YafQ is an mRNA interferase, the RNA-cleaving toxin of a bacterial toxin–antitoxin pair. The site considered here spanned its N-terminal strand, adjoining helices and nearby strands and loops, with both nonpolar and acidic side chains.

Target sequence: MKIRTAPTFERNYKALKKKHYDMNKFEVVLDLLLSQDIEQLVYKYKDHALKGNKKGLRELHIENDWLLVYRIDNGCLELWLLATGSHDQVFRNT

Starting binder, a nanobody: QVQLVESGGGLVQPGGSLRLSCAASGFDPSKYRNYTMGWFRQAPGQGLEAVAAIFIKSGRTYYADSVKGRFTISRDNSKNTLYLQMNSLRAEDTAVYYCAAAVRPPGRGYGVDYYWGQGTLVTVSS

A model of the two together, with the target as the first chain:
């Protein structure tokens, strides 16, 4: 599976790292995505599909107010990382 | 130091079968949180196409639509060897087949390391 990153995600990631977030928690979640461990993603990280104008996107919670928005394309060939951070940061441009 | 070596390519008739092998060496899976192995192919005058993949930790598999039901990816847990069983071969399956690995060392954020074999030629012709 190939990882692709949106420019927004890259800025979000760098900002969280500068704020000393525990980026190991992000790496654990990313490993679950890359291994397609759907049960852990749903039960532990509240993974779910977004609705409305964000249809086709998925969201999970690395922590209560630490979201990851992503998309899987082409039958699991590509994982697009779109945005991450607090609810306000992730949704302020919508 | 990571090396992937394919074998099992050759000439086969339409409708025939081949089994490709990919031996991984210099690869210490205890040093990686997660990795994926897979097969890609490139026919003459064509781009690189993903054929099949296996997600090592979960055991989940992926297949391109063009090979579903005919090809099977598998791994020998004891030998660090990846296989591709190719059945009901067609002329359009003619290509150089590459083994690939994608690995994630700890502490790399969203970084992934990619390794490729040298390729093995499969020719399907009468």
């Amino acid at each position: 599976m190939k990882i692709r990153t949106a420019p927004t995600f890259e800025r979000n990631y760098k900002a969280l790292k500068k704020k000393h977030y525990d980026m190991n928690k992000f790496e654990v979640v990313l490993d679950l995505l890359l291994s397609q461990d759907i049960e852990q993603l749903v039960y532990k990280y509240k993974d779910h599909a977004l609705k409305g104008n964000k249809k086709g996107l998925r969201e999970l919670h690395i922590e209560n107010d630490w979201l990851l928005v992503y998309r899987i394309d082409n039958g699991c060939l590509e994982l697009w990382l779109l945005a991450t951070g607090s609810h306000d940061q992730v949704f302020r441009n919508t | 130091q990571v090396q992937l070596v394919e074998s099992g390519g050759g000439l086969v008739q339409p409708g025939g079968s081949l089994r490709l092998s990919c031996a991984a060496s210099g690869f210490d899976p205890s040093k990686y949180r997660n990795y994926t192995m897979g097969w890609f192919r490139q026919a003459p005058g064509q781009g690189l196409e993903a054929v099949a993949a296996i997600f090592i930790k979960s055991g989940r598999t992926y297949y391109a639509d063009s090979v579903k039901g005919r090809f099977t990816i598998s791994r020998d847990n004891s030998k660090n060897t990846l296989y591709l069983q190719m059945n009901s071969l067609r002329a359009e399956d003619t290509a150089v087949y590459y083994c690939a690995a994608a690995v994630r060392p700890p502490g790399r954020g969203y970084g992934v390391d990619y390794y490729w074999g040298q390729g093995t030629l499969v020719t399907v012709s009468s």

Numbering runs sequentially along each chain and follows no antibody scheme. All structures and reported effects came from computational prediction, not measurement. Each variant was made from, and compared with, the current lead, meaning the best design up to that point.

## Variant 1: positions 58 and 110

Together, Ser58Val in CDR2 and Tyr110Phe in CDR3 were favored by the calculation, and both were carried forward. Tyr110 had rested against target Thr5, Phe9, Tyr13 and Phe26. Phenylalanine also reached Ile3, Leu30 and Leu81, suggesting that a ring without a hydroxyl suited this largely nonpolar pocket. Binder position 58 traded a hydrogen bond to the backbone of target Ser35 for contact with Asp37. This comparison could not apportion the credit.

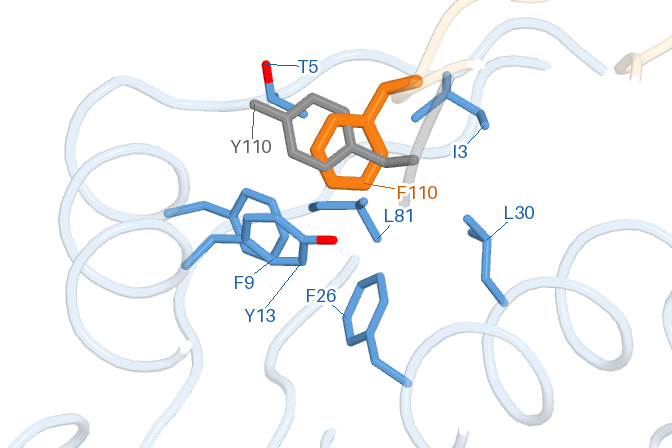
Tyr110Phe, with the old side chain in gray, the new in orange, and target residues including Phe9, Tyr13 and Phe26 in blue. Throughout, dashed lines are the polar contacts of just the one model drawn; only those that persist from model to model count as bonds in the text.

## Variant 2: position 110

Phe110Val was expected to hurt. Valine still touched target Phe9 and Phe26 but lost Ile3, Thr5, Tyr13, Leu30 and Leu81. Although nonpolar, it was probably too small to fill the pocket, and the current lead kept its phenylalanine.

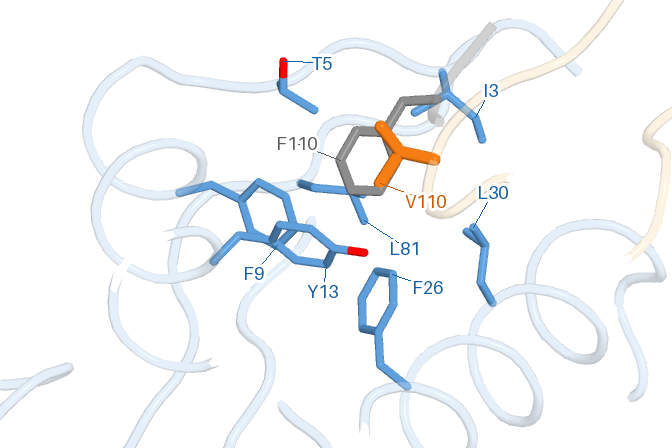
Phe110Val among target residues including Ile3, Phe9, Phe26 and Leu30.

## Variant 3: position 112

The calculation favored Val112Met in CDR3, which joined the current lead. Valine had touched target Lys2 and Ile3, whereas methionine touched only Ile3, so the local contacts did not explain the gain. Elsewhere, binder Lys57 formed a salt bridge with target Asp37, while binder Arg60 and Tyr62 lost target Ile38 and Asn74, respectively.

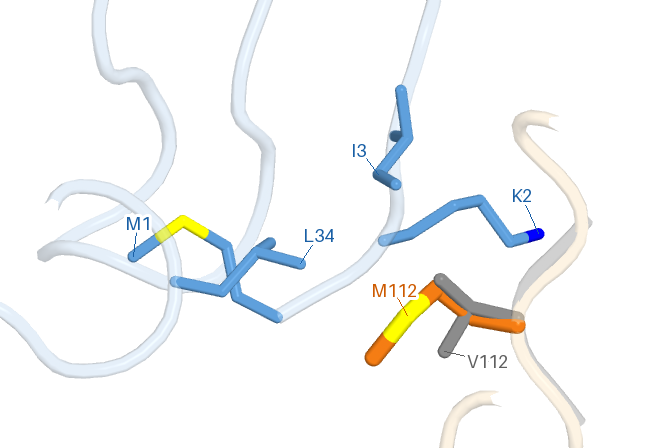
Val112Met beside target Met1, Lys2, Ile3 and Leu34.

## Variant 4: position 110

The reversion Phe110Tyr was disfavored. The ring gave up target Ile3, Leu30 and Leu81, and gains elsewhere, including a salt bridge from binder Arg104 to target Asp31, did not compensate. This variant isolated the preference for phenylalanine, which plausibly reflected the cost of placing a hydroxyl among nonpolar groups.

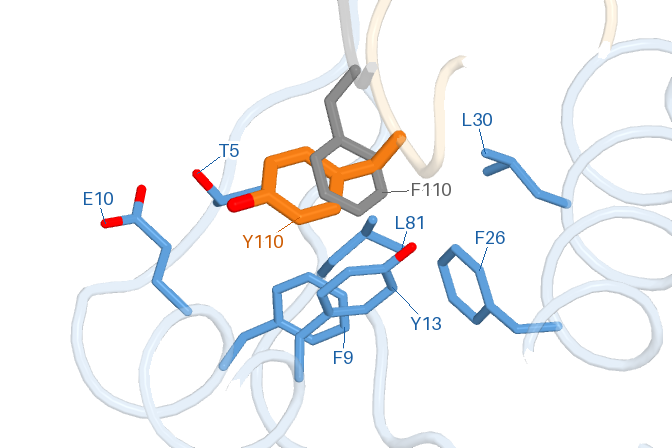
Phe110Tyr with target residues including Phe9, Tyr13, Leu30 and Leu81.

## Variant 5: position 104

Arg104Asn, in CDR3, was expected to hurt. Arginine had formed a salt bridge with target Glu27, but asparagine found no lasting partner, presumably lacking the reach and charge. Binder Phe110 also lost contact with target Leu30.

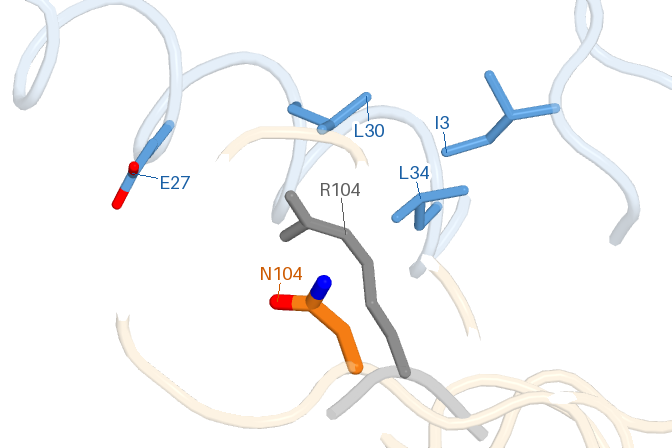
Arg104Asn near target Ile3, Glu27, Leu30 and Leu34.

## Variant 6: position 102

Ala102Leu, also in CDR3, was expected to help and was adopted. Alanine had only grazed target Met1, whereas leucine settled against it, and binder Met112 gained contact with target Leu34. The larger aliphatic group probably filled spare room beside the target's N-terminal methionine.

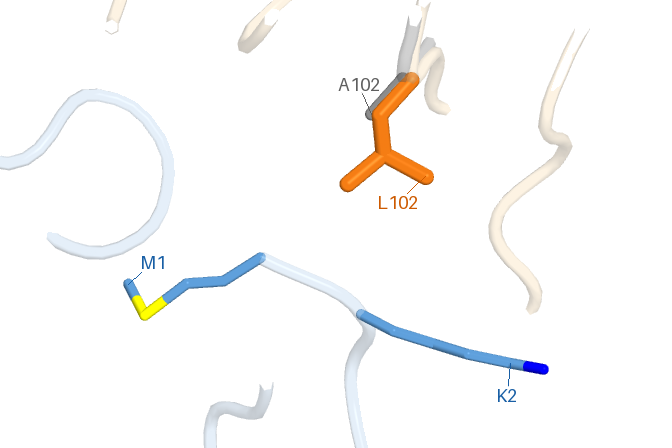
Ala102Leu beside target Met1 and Lys2.

## Variant 7: position 112

The calculation disfavored the reversion Met112Val. In the current lead, methionine lay against target Lys2, Ile3 and Leu34, of which valine retained only Ile3. Binder Thr36 also lost its hydrogen bond to the backbone of target Met1. A long, flexible side chain seemed better able to span strand and helix.

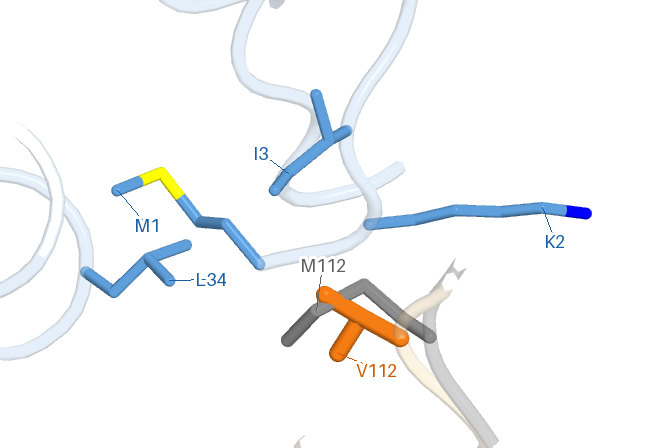
Met112Val with target Met1, Lys2, Ile3 and Leu34.

## Variant 8: position 35

In CDR1, Tyr35Leu was expected to hurt. Tyrosine had hydrogen-bonded to target Asp31 and lain along Asp31, Leu34 and Ser35, while leucine held no consistent contact. Binder Asn34 picked up a hydrogen bond to Asp31 and contact with Leu34, but apparently could not replace the broad ring and its polar tip.

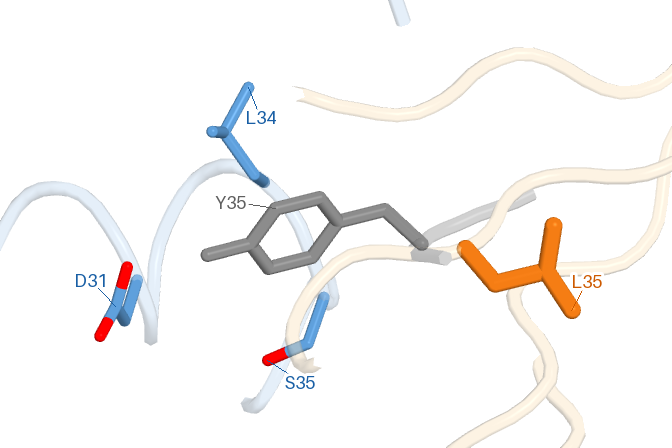
Tyr35Leu near target Asp31, Leu34 and Ser35.

## Variant 9: position 58

Val58His was strongly disfavored. Histidine kept valine's contact with target Asp37, added a hydrogen bond to it and touched Ser35, so its own contacts did not explain the result. Binder Tyr35, however, lost its hold on target Asp31 and Leu34. The bulkier residue may have disturbed the neighboring fit.

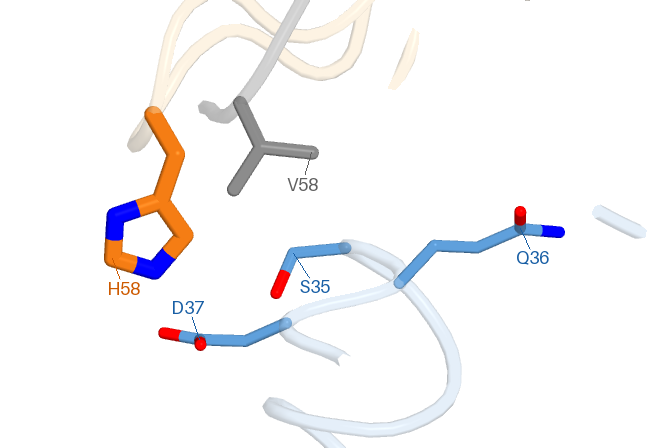
Val58His beside target Ser35, Gln36 and Asp37.

## Variant 10: positions 102 and 108

Combining Leu102Trp with Arg108Lys in CDR3 was expected to hurt substantially. Tryptophan stayed on target Met1 and reached Leu77. Arg108 had rested on target Met23 and Glu27 and hydrogen-bonded to Asn24, and lysine, despite its equal charge, sustained none of this. Binder Tyr35 also left target Asp31 and Leu34. Crowding by the indole, loss of the guanidinium group, or both could have been responsible.

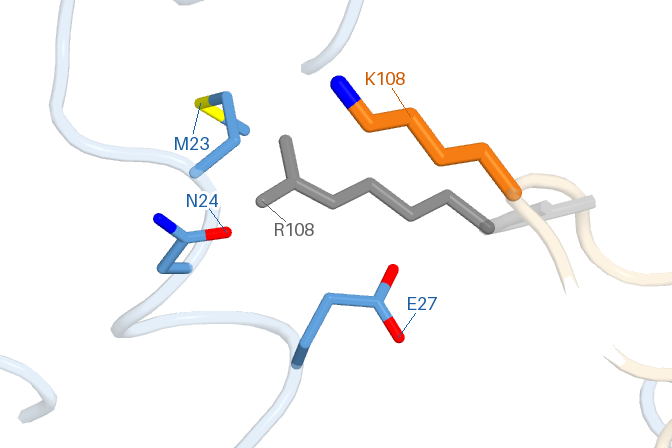
Arg108Lys near target Met23, Asn24 and Glu27.

## Variant 11: positions 35 and 62

The calculation disfavored Tyr35Val paired with Tyr62Gln. Valine lost the tyrosine's contacts with target Asp31, Leu34 and Ser35. In CDR2, Tyr62 had leaned on target Gly75 and Leu77, whereas glutamine merely brushed Asn74 and Leu77. Each mutation removed an aromatic surface, and their costs could not be separated.

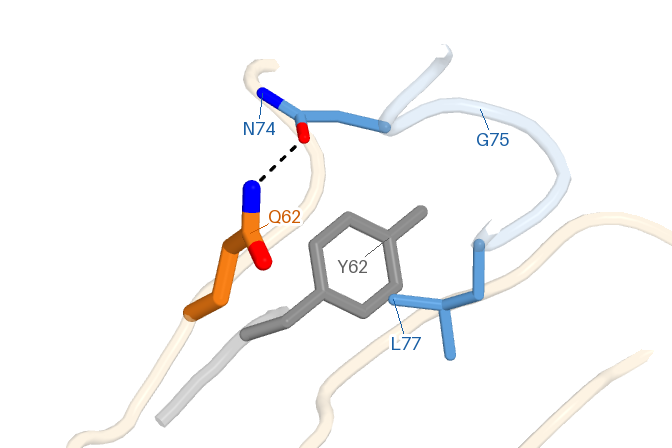
Tyr62Gln with target Asn74, Gly75 and Leu77.

## Variant 12: positions 108 and 110

Arg108Asn with Phe110Tyr was heavily disfavored. Asparagine lost target Met23 and Asn24 and scarcely reached Glu27, while tyrosine again missed Ile3, Leu30 and Leu81. Binder Arg104 switched its salt bridge from target Glu27 to Asp31. Phe110Tyr alone had cost less, hinting at a role for Arg108, though that comparison involved an earlier lead.

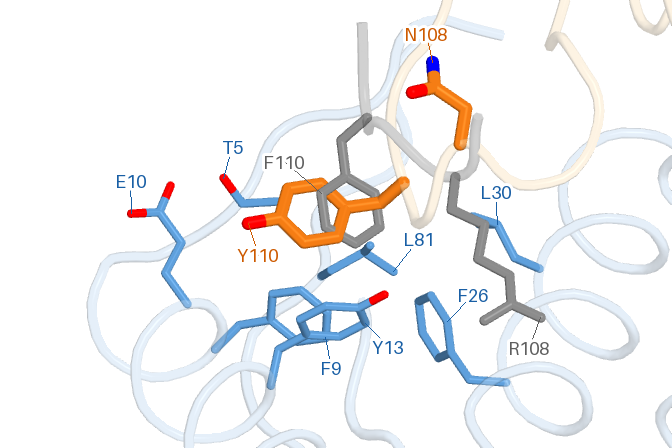
The Phe110Tyr and Arg108Asn variant, with target residues including Phe9, Tyr13 and Phe26.

## Variant 13: position 35

Tyr35Ser was expected to hurt considerably. Serine kept a hydroxyl but none of the tyrosine's contacts with target Asp31, Leu34 and Ser35, probably because it was too short. The penalty exceeded that for leucine, suggesting that side-chain bulk mattered here.

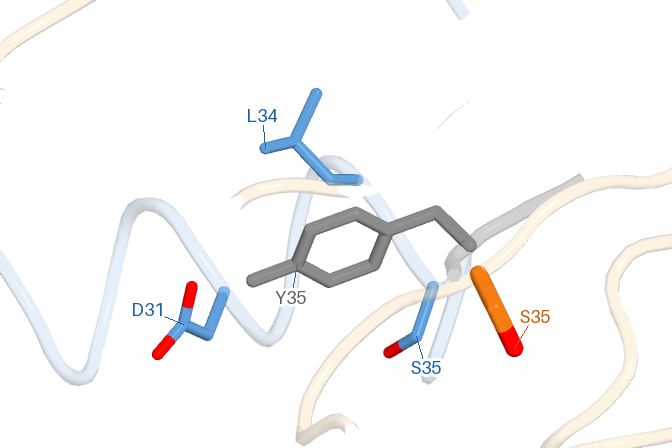
Binder mutation Tyr35Ser near target Asp31, Leu34 and Ser35.

## Variant 14: position 33

The calculation strongly disfavored Arg33Leu in CDR1. The salt bridge to target Asp31 disappeared, leucine made no stable contact, and binder Tyr35 came away from target Asp31 and Leu34. The charge pair may have helped hold this loop against the helix.

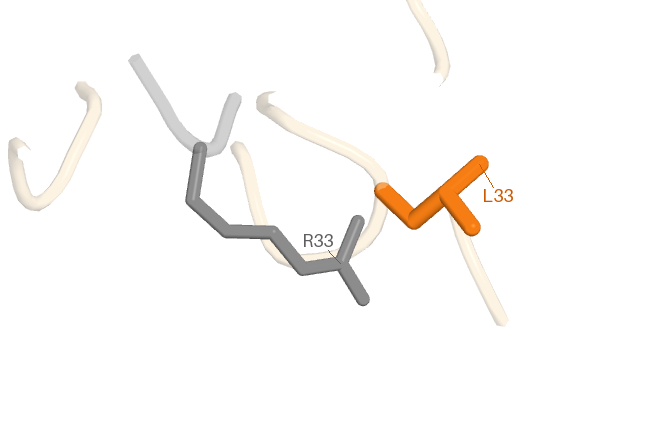
Arg33Leu, with the old binder superimposed on the new pose and no target residue near enough to draw.

## Variant 15: positions 104 and 112

Arg104Lys and Met112Val were jointly expected to hurt. Lysine preserved the salt bridge to target Glu27 and touched Leu30, which binder Phe110 lost. Valine kept target Ile3 but gave up Lys2 and Leu34. Since Met112Val was disfavored by itself, the effect of lysine remained unresolved.

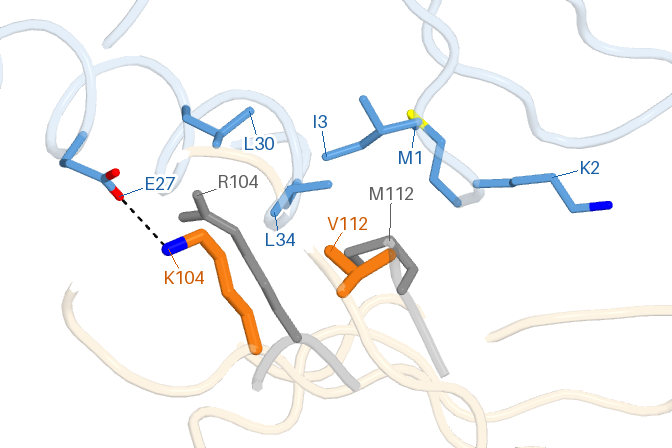
Met112Val and Arg104Lys with target residues including Ile3, Glu27, Leu30 and Leu34.

## Variant 16: positions 35 and 112

The pair Tyr35Phe and Met112Asp was strongly disfavored. Phenylalanine maintained none of the tyrosine's contacts, so the hydroxyl may have anchored the ring at target Asp31. Aspartate replaced methionine's packing against target Lys2, Ile3 and Leu34 with a hydrogen bond to the Ile3 backbone, bringing a charge to a mostly nonpolar patch. Either change could have contributed.

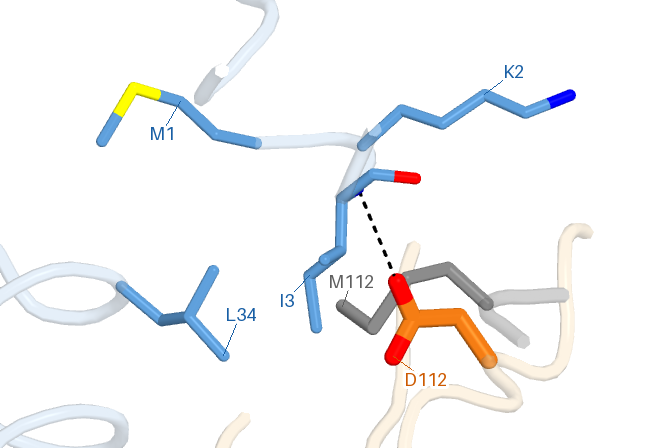
Met112Asp beside target Met1, Lys2, Ile3 and Leu34.

## Variant 17: position 58

Val58Asn was expected to hurt greatly. Asparagine lost contact with target Asp37 and only skimmed Ser35. As with histidine, binder Tyr35 disengaged from target Asp31 and Leu34, suggesting that compact, nonpolar valine supported a fit that these polar replacements did not.

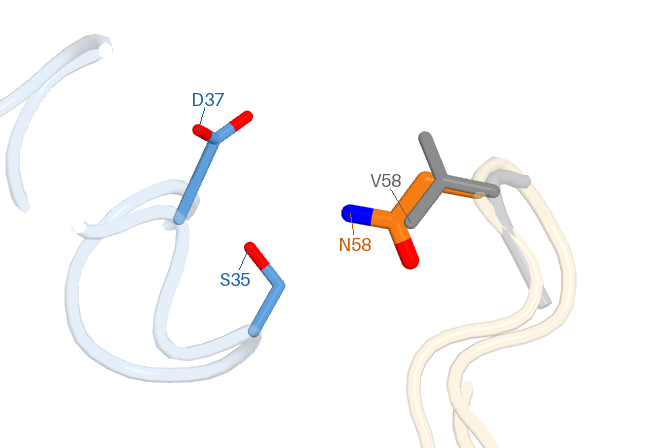
Val58Asn near target Ser35 and Asp37, with the old binder superimposed on the new pose.

## Variant 18: positions 36 and 112

Thr36Glu in CDR1, together with Met112Val, was disfavored. Glutamate retained threonine's hydrogen bond to the backbone of target Met1. Valine kept target Lys2 and Ile3 but lost Leu34, and binder Arg108 no longer rested on target Met23 and Glu27. The valine alone might have accounted for the outcome, leaving glutamate's effect uncertain.

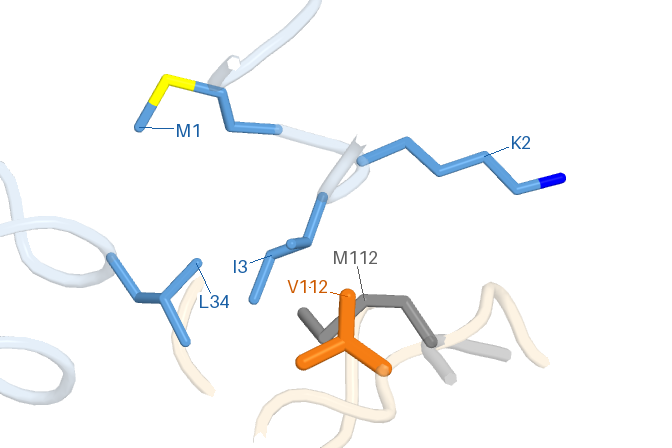
Met112Val near target Met1, Lys2, Ile3 and Leu34.

## The resulting design

The best design overall was variant 6: QVQLVESGGGLVQPGGSLRLSCAASGFDPSKYRNYTMGWFRQAPGQGLEAVAAIFIKVGRTYYADSVKGRFTISRDNSKNTLYLQMNSLRAEDTAVYYCAALVRPPGRGFGMDYYWGQGTLVTVSS

It carried Ser58Val, Ala102Leu, Tyr110Phe and Val112Met. The calculation strongly favored it over the starting nanobody, and its interface was predicted with confidence.

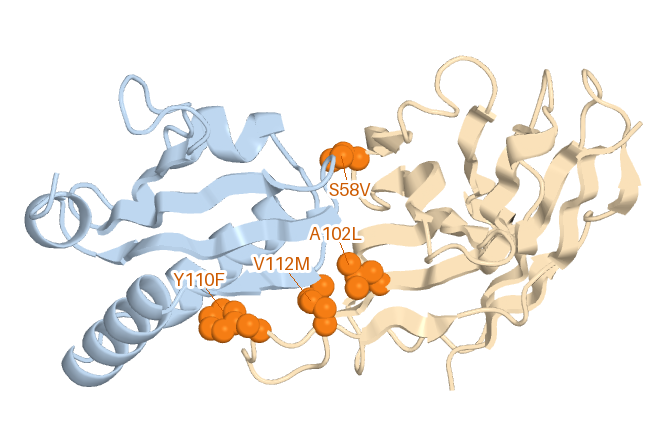
The whole final complex, with the target in pale blue, the binder in pale orange and the mutated side chains as orange spheres.

## What the predictions favored against YafQ

The predictions favored a nonpolar core supplied by CDR3. Binder Phe110 filled the pocket around target Phe9, Tyr13 and Phe26, and was preferred to both tyrosine and valine. Along the target's N terminus, longer side chains did better, with leucine over alanine at binder position 102 and methionine over valine at 112.

Around this core, the target's acidic residues were best met by positive charges and hydrogen-bond donors: binder Arg33 and Tyr35 at target Asp31, and binder Arg104 at target Glu27. Binder Arg108 and Tyr62 also contacted the target, but were changed only in pairs, so the case for them was less direct. Binder position 58 was an exception, since valine was preferred to histidine and asparagine even beside target Asp37.

The changes to avoid, by these predictions, were shrinking the core residues or making them polar, removing the charges facing the acidic helix, and replacing binder Tyr35 with a smaller residue. A new hydrogen bond was no assurance of a gain when established contacts were lost alongside it.